Designing a nanobody against the UPF0473 protein SP70585_0254

The target is SP70585_0254, a UPF0473 family protein from Streptococcus pneumoniae, and the binder is a 119-residue nanobody.

Target sequence: MSHDHNHDHEERELITLVDEQGNETLFEILLTIDGKEEFGKNYVLLVPVNAEEDEDGQVEIQAYSFIENEDGTEGELQPIPEDSEDEWNMIEEVFNSFMEE

Starting nanobody: QVQLQESGGGLVQAGGSLRLSCAASGYTPNIDRMGWYRQAPGKEREFVAAITRSGSTKYADSVKGRFTISRDNAKNTVYLQMNSLKPEDTAVYYCAASELSSSILTFYWGQGTQVTVSS

Modelled complex:
């Protein structure tokens, strides 16, 4: 077990999401994206806490959008339409750049 | 479940060309973006090129003007035409695809195909 410096472990944030069947899953917030100028909203990328990369040559993440409330707090997470090609292309580019570094 | 199969790698002299292919099989209706990454021995994986179902493309700066990505949507197959190859292009090339469903992005990659560019 490699113990790293504080920015790898101690800066991780967790969130619980509830699916349509009421199942709760714990996620780590991987990163957020400031999309206000291009898309008028921000984005968050989530990974399940127990996710295994590479089990079948695959990895899963989830992405949602949000808009800041008038008081500066973050609004509720919203699904990104599957046909919003520009948003999903941007999310994939950011995620891939994040994984390269 | 999606499986990716690369082909077309091999040994080529500098200045030469190769064309890589990657076919996606299995249940593929949600695959949108397909592309290529590469990894040289002792180095980290790097992005090479990608193409969406609609045909939008992106290239790493190191390959712009030399490599061309294309796609046959009917066959779920992506191609990488590599021209003006340099020894620095020597690497294992991995096909990659992404699938989107209900806010979930799933990334897939293949086993890789070796490209060796001799000087």
């Amino acid at each position: 077990m490699s113990h790293d410096h504080n920015h790898d472990h101690e800066e991780r944030e967790l969130i619980t999401l509830v699916d349509e069947q009421g199942n709760e899953t714990l996620f780590e917030i991987l990163l957020t994206i400031d999309g206000k100028e291009e898309f008028g909203k921000n984005y968050v990328l989530l990974v399940p806490v127990n996710a295994e990369e590479d089990e079948d040559g695959q990895v899963e993440i989830q992405a949602y959008s949000f808009i800041e409330n008038e008081d500066g707090t973050e609004g509720e997470l919203q699904p990104i339409p599957e046909d919003s090609e520009d948003e999903w292309n941007m999310i994939e580019e950011v995620f891939n750049s994040f994984m390269e570094e | 479940q999606v499986q990716l199969q690369e082909s077309g790698g091999g040994l080529v002299q500098a200045g030469g060309s190769l064309r890589l292919s990657c076919a996606a099989s299995g249940y593929t209706p949600n695959i949108d973006r397909m592309g290529w990454y590469r990894q040289a021995p002792g180095k980290e994986r790097e992005f090479v090129a990608a193409i969406t179902r609609s045909g939008s493309t992106k290239y790493a700066d190191s390959v712009k003007g030399r490599f061309t990505i294309s796609r046959d949507n009917a066959k779920n197959t992506v191609y990488l035409q590599m021209n003006s190859l340099k020894p620095e292009d020597t690497a294992v090339y991995y096909c990659a695809a992404s699938e989107l469903s209900s806010s979930i992005l799933t990334f897939y990659w293949g086993q890789g195909t070796q490209v060796t560019v001799s000087s």

The site combines a target strand edge, around Q58 to Q62, with a helix in which hydrophobic W88, F95 and M99 sit among polar N96 and acidic E92 and E100. In the starting design, CDR3 pairs with the strand through backbone hydrogen bonds, while binder R33 in CDR1 forms salt bridges to the helix. Numbering is sequential along each chain and follows no antibody scheme. All structures and outcomes here are computed predictions, with nothing measured experimentally.

Trial 1. S103->G changes a CDR3 serine that makes a backbone hydrogen bond with target A63 and lies against Y64. Here's what it does: predicted affinity stays about the same. The glycine backbone bonds to target E82 instead, perhaps an even trade. The starting design stays in place.

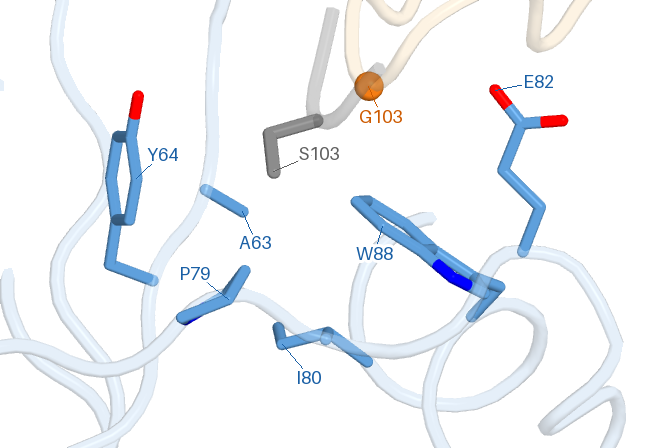
S103->G near target A63, Y64 and E82, with the old side chain gray, the new residue orange and target residues blue. In every panel, a dashed line is a polar contact in that particular model; the discussion ignores those that don't recur across predictions.

Trial 2. S102->N alters the neighboring CDR3 residue, whose backbone hydrogen bonds to target E82. The model says the interface is about as strong as before, so the change is not kept. Asparagine makes the same bond, plausibly because a backbone contact depends little on the side chain.

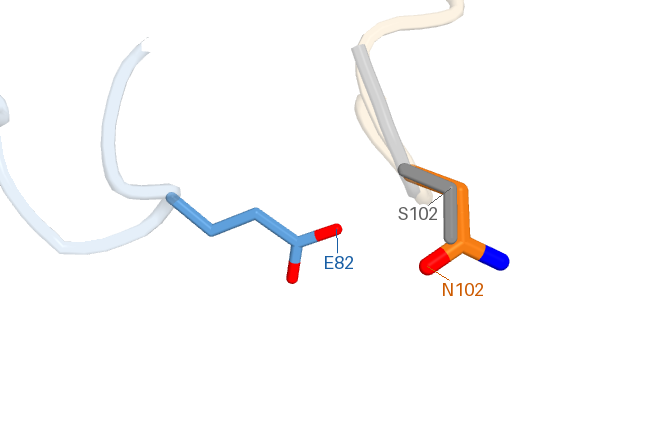
S102->N beside target E82.

Trial 3. R33->T, S54->D and S103->G come together. Binder R33 forms salt bridges with target E92 and E93, S54 in CDR2 hydrogen bonds to E85, and S103 pairs with A63. This binder is predicted to grip about as well as the start and is set aside. T33 hydrogen bonds to target E92, D54 has no stable partner, and G103 only grazes the surface. New packing of binder F47 and K58 against target E100 may offset the losses.

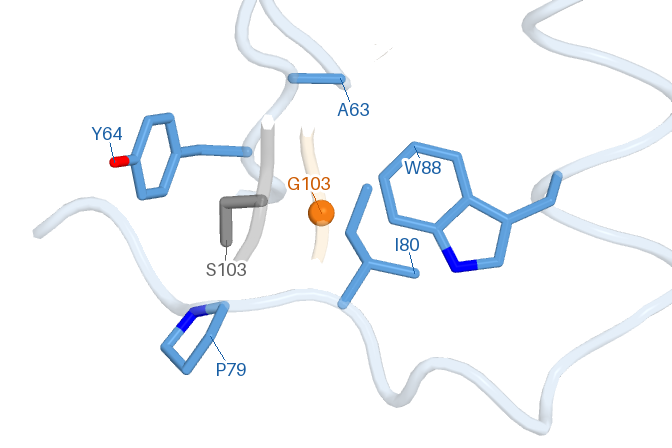
S103->G with target A63, Y64 and W88.

Trial 4. K58->N in CDR2 joins S98->N and S103->I in CDR3, replacing residues that touch target E93, E92 and A63, respectively. If these are introduced, binding is expected to stay about the same, so the start is retained. The pose shifts, though: N58 hydrogen bonds to target E100, N98 bonds to N96, and I103 rests on E82 and W88. Binder R33 moves its salt bridging to target E100, apparently for no net gain.

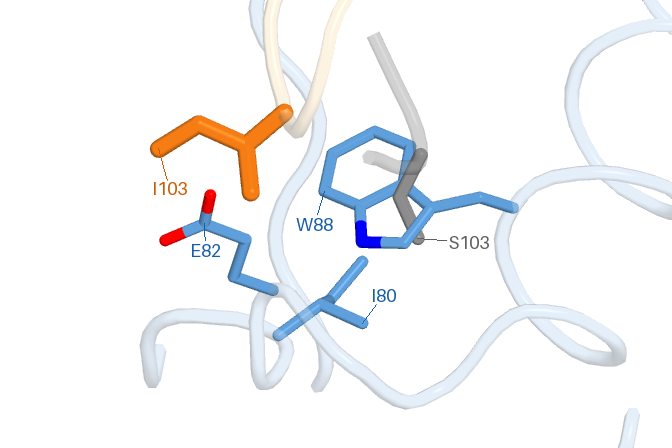
S103->I near target E82 and W88, with the old binder laid onto the new pose.

Trial 5. R33->T alone removes the arginine that pairs with target E92 and E93. The variant behaves in the model as a weaker binder and is dropped. No reliable pose emerges, so its contacts are unknown. Losing a positive charge against an acidic helix is a likely cost, although trial 3 tolerates it alongside other changes.

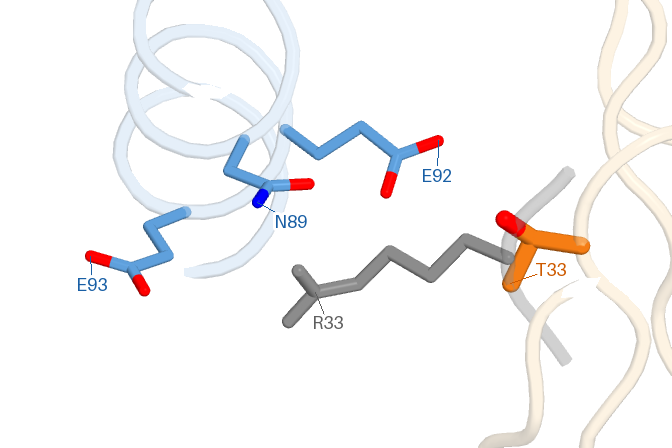
R33->T with target N89, E92 and E93.

Trial 6. R33->T now comes with T52->Y in CDR2 and S101->F in CDR3. Binder T52 only brushes target E85 and N89, and S101 brushes E82. Here's what the trio does: it leaves predicted affinity roughly unchanged, and it is not kept. Y52 lies against target E85 and N89 and hydrogen bonds to N89, possibly compensating for the arginine. T33 and F101 hardly touch the target.

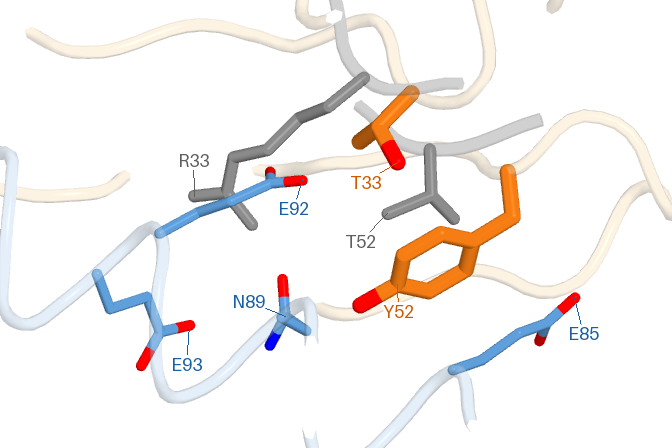
R33->T and T52->Y near target E85, N89, E92 and E93.

Trial 7. F107->L changes a CDR3 residue whose backbone pairs with target V59 and whose ring contacts V59, I61 and F95. The model says this strengthens the interface, making it the best design so far. Leucine keeps the backbone bond and the packing on V59 and F95, and touches E92 in place of I61. A smaller hydrophobic side chain may fit better between strand and helix.

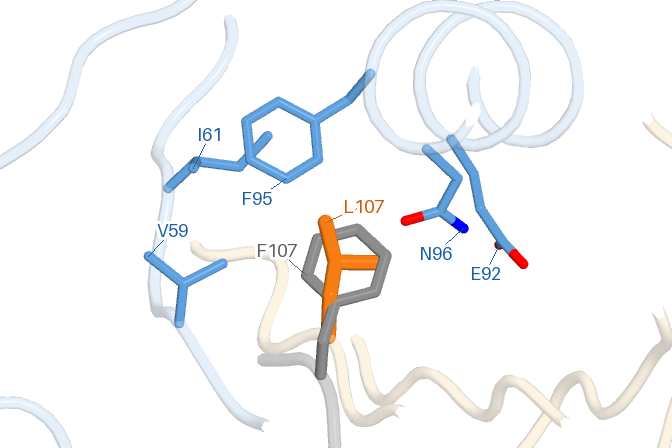
F107->L among target V59, I61, E92 and F95.

Trial 8. Y108->H replaces the CDR3 tyrosine lying against target Q58. With histidine, the binder is predicted to grip worse than the best design so far, so tyrosine stays. H108 still touches Q58, and the local contacts do not explain the drop. Farther away, binder Y37, F47 and K58 lose some packing on the helix.

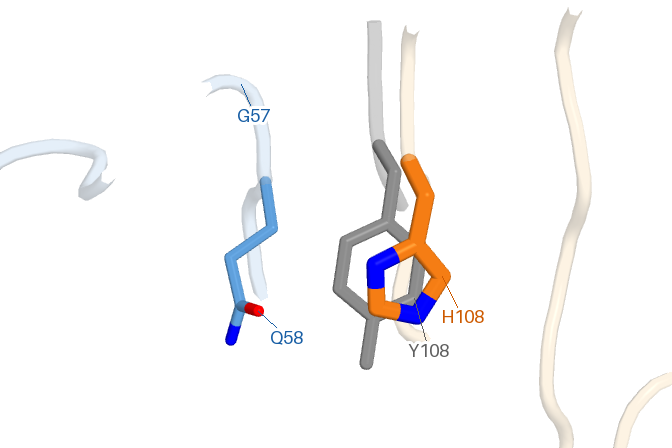
Y108->H beside target G57 and Q58.

Trial 9. T52->H, L100->W and T106->H enlarge three side chains. Binder T52 grazes target E85, while in CDR3, L100 contacts E82 and W88, and T106 contacts E60. If these go in, binding is expected to weaken, and they are discarded. H52 and W100 both hydrogen bond to target E92, and H106 stays on E60. The pose shifts and binder R33 loses its E92 salt bridge, so the added bulk may displace useful contacts.

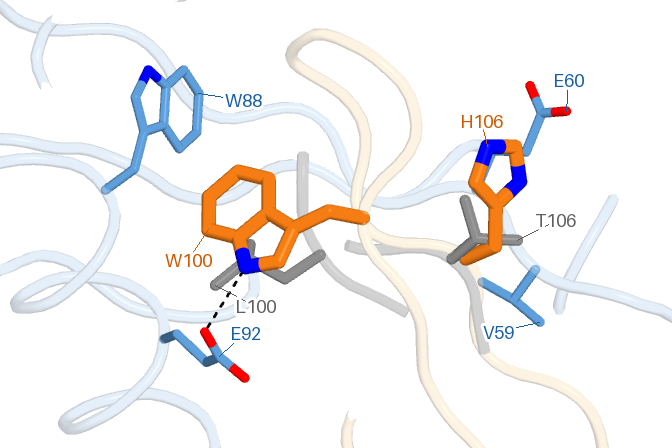
L100->W and T106->H near target E60, W88 and E92, with the old binder laid onto the new pose.

Trial 10. R53->L, S98->T and S103->G are combined. Binder R53 in CDR2 has no stable contact, S98 hydrogen bonds to target E92, and S103 pairs with A63. The variant is modelled as an improved binder, and all three changes carry forward. In a shifted pose, T98 sits against target F95 and N96 and hydrogen bonds to N96, while binder R33 bridges to E100. L53 has no lasting contact and G103 very little. Threonine's methyl and hydroxyl plausibly suit this mixed patch, but its contribution is not isolated.

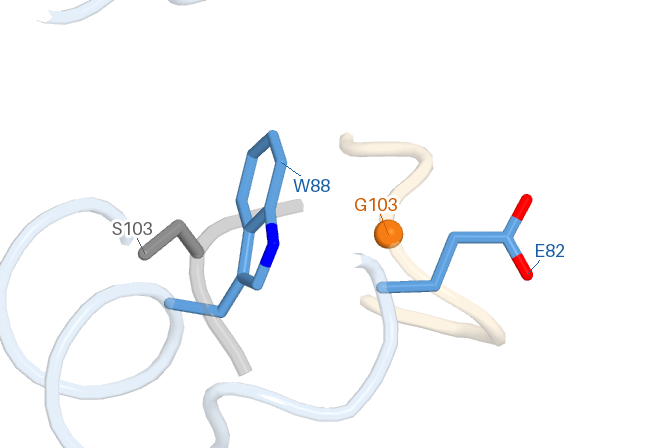
S103->G near target E82 and W88, with the old binder laid onto the new pose.

Trial 11. G103->L, I104->H and Y108->N all fall in CDR3, where G103 skims target E82 and W88, I104 rests on E60, and Y108 on Q58. Here's what they do: they lower predicted affinity, and none is kept. L103 packs against target P81, E82 and W88, H104 stays on E60, and N108 hydrogen bonds to Q58. Binder L105 loses its packing on target I61, which may outweigh these additions.

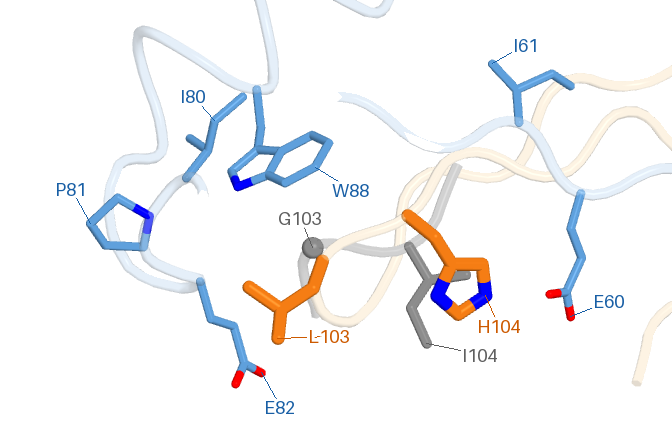
G103->L and I104->H with target E60, P81, E82 and W88.

Trial 12. S54->D changes a CDR2 serine that now has no stable target contact. The model says the interface remains about as strong, so serine stays. Aspartate finds no partner either, which probably explains why this acidic target tolerates the extra negative charge.

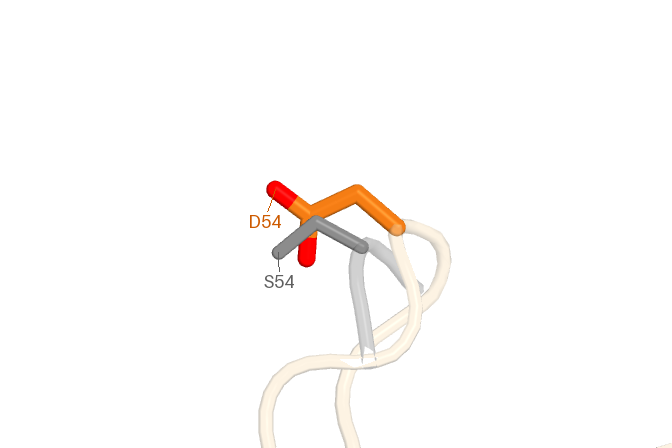
S54->D, with no target residue close enough to be drawn.

Trial 13. R33->Q, L100->S and L105->W are introduced together. Binder R33 bridges to target E100, and L100 contacts W88 and E92. L105 in CDR3 pairs with the backbone of target I61 and packs against I61, E92 and F95. This binder is predicted to grip far worse and is dropped. In a shifted pose, Q33 bonds to target E92 and N96, S100 touches W88, and W105 reaches L45 and I91, with its backbone bond moving to A63. Altered strand pairing and the lost salt bridge are both plausible causes.

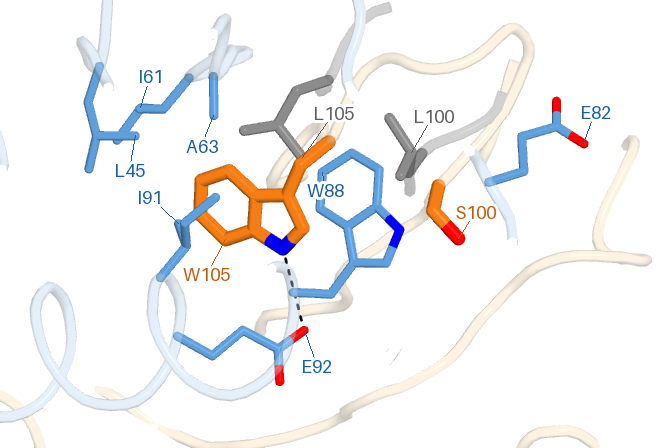
L105->W and L100->S near target I61, A63, W88 and E92, with the old binder laid onto the new pose.

Trial 14. N30->G, R33->T and I104->A shorten three side chains. Binder N30 in CDR1 grazes target E92, R33 contacts N96 and E100, and I104 rests on E60. If they are introduced, binding is expected to stay about the same, and the best design so far stands. T33 still touches target N96, while G30 and A104 make only glancing contact. The contacts do not explain why losing the salt bridge is tolerated here.

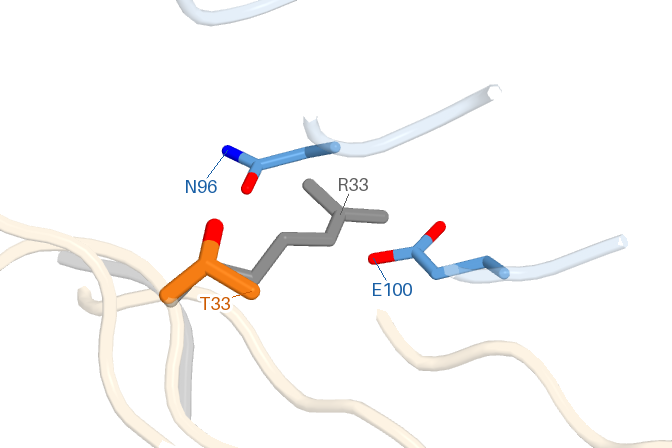
R33->T beside target N96 and E100.

Trial 15. R33->K, T98->I and T106->V replace the arginine bridging to target E100, the threonine bonded to N96, and a threonine that skims Q58 and V59. The variant behaves in the model as a severely compromised binder and is discarded. K33 keeps the salt bridge, V106 touches target Q58, and I98 retains F95 but loses N96. The missing hydroxyl may matter, as may binder D32 now sitting near the like charge of target E92.

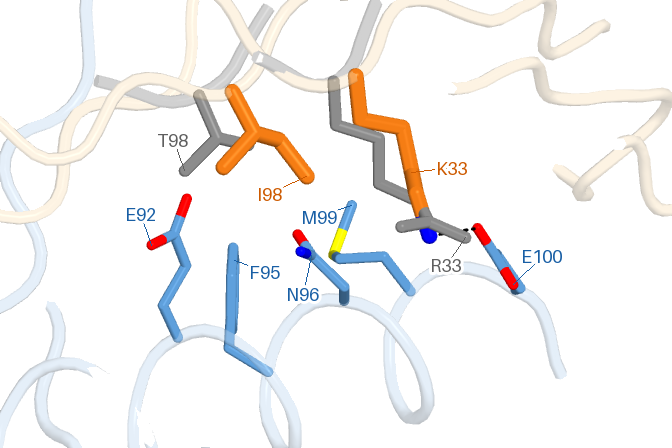
T98->I and R33->K with target F95, N96 and E100.

Trial 16. P29->E in CDR1 and S56->I in CDR2 change residues with no stable contact, and I104->Q changes one resting on target E60. Here's what the set does: it raises predicted affinity and becomes the best design so far. Q104 keeps the E60 contact and adds a hydrogen bond to the backbone of target I61, plausibly reinforcing the strand pairing. E29 and I56 find no steady partners, though indirect effects cannot be excluded.

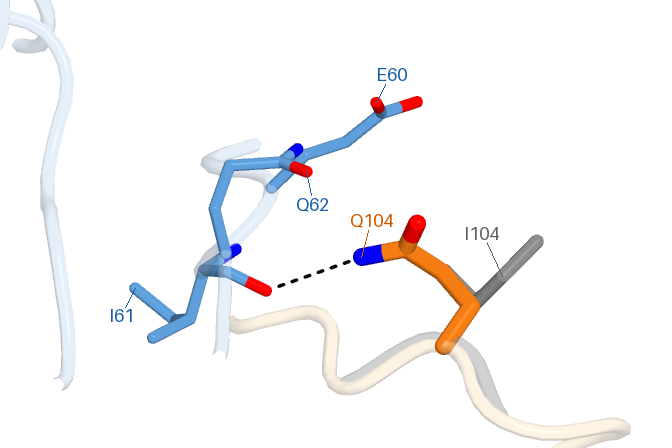
I104->Q beside target E60, I61 and Q62.

Trial 17. R33->T, S101->F and Q104->I replace the arginine paired with target E100, a serine with no stable contact, and the glutamine bonded to I61. The model says they greatly weaken the interface, so they are dropped. T33 hydrogen bonds to target N96, F101 finds no partner, and I104 only rests on E60. Losing both the salt bridge and the I61 bond may be responsible, and binder D32 again approaches target E92.

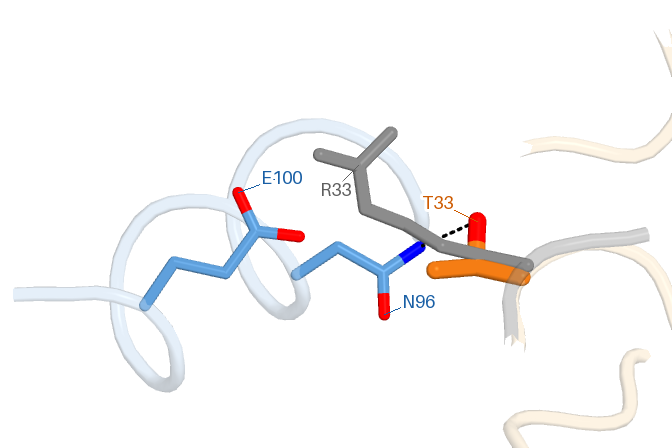
R33->T with target N96 and E100.

Trial 18. R33->T and Q104->I, at the residues touching target E100 and I61, now come with G103->S, where glycine skims E82 and W88. With these changes, the binder is predicted to grip far worse, and none is kept. The pose is too uncertain to read contacts from. The overlap with trial 17 points toward the shared changes at 33 and 104, without separating them.

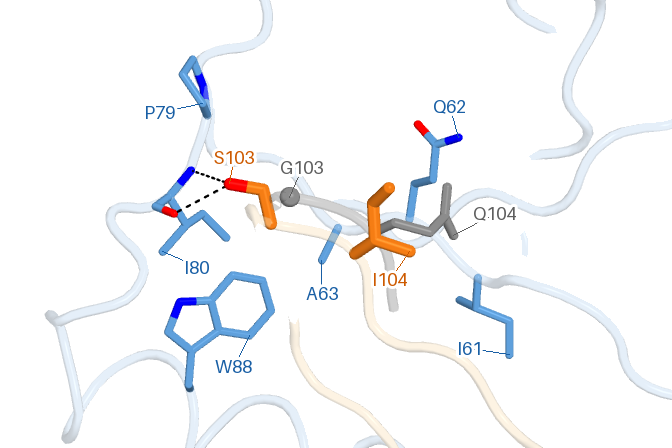
G103->S and Q104->I near target I61, A63 and W88, with the old binder laid onto the new pose.

Trial 19. R33->F, T98->V and Y108->S replace the residues that bridge to target E100, hydrogen bond to N96 and lie against Q58. The variant is modelled as a much poorer binder and is discarded. It has no dependable pose. It gives up a charge at 33, a hydroxyl at 98 and a ring at 108, any of which could contribute.

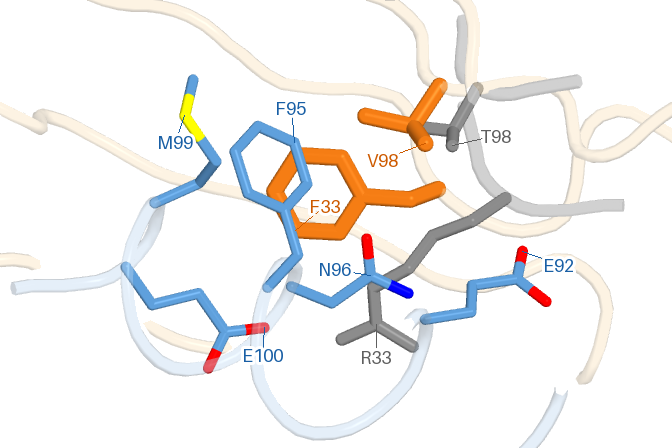
R33->F and T98->V with target F95, N96 and E100.

The overall best is the design from trial 16, which is predicted to bind far better than the start. It carries P29->E, R53->L, S56->I, S98->T, S103->G, I104->Q and F107->L.

Final sequence: QVQLQESGGGLVQAGGSLRLSCAASGYTENIDRMGWYRQAPGKEREFVAAITLSGITKYADSVKGRFTISRDNAKNTVYLQMNSLKPEDTAVYYCAATELSSGQLTLYWGQGTQVTVSS

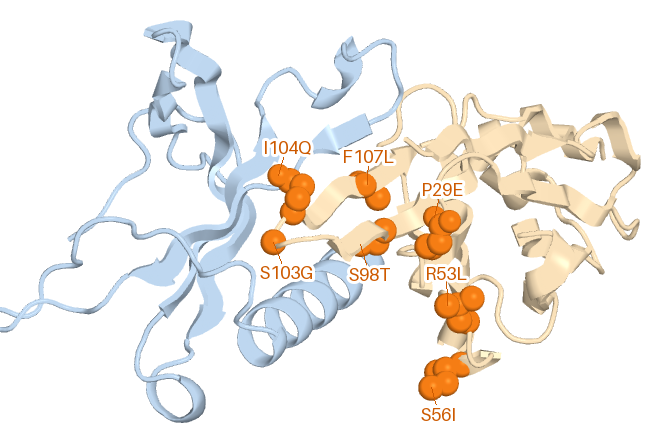
The whole final complex, with the target pale blue, the binder pale orange and side chains that differ from the start as orange spheres.

For this target, the predictions favor a binder that runs along the strand edge, with the backbones of binder L105, L107 and W109 bonded to target I61, V59 and G57. They favor medium-sized hydrophobic side chains facing the helix: leucine at 100 against target W88, and at 105 and 107 against F95. Leucine at 107 is the only gain traced to a single change. Binder framework residues Y37 and W109 cover target M99, and F47 lies against E100.

Around that core, the favored design has threonine at 98 to meet target F95 and N96, glutamine at 104 to reach the I61 backbone, and tyrosine at 108 against Q58. Positive side chains at binder 33 and 58 pair with target E100. Arginine is the safer choice at 33, although some combinations tolerate threonine.

The predictions argue against histidine at 108 and, with less certainty because the changes came in groups, against tryptophan at 100 or 105, purely hydrophobic residues at 98, and giving up R33 and Q104 together. Extra contacts from a bulkier side chain do not by themselves mean better predicted binding.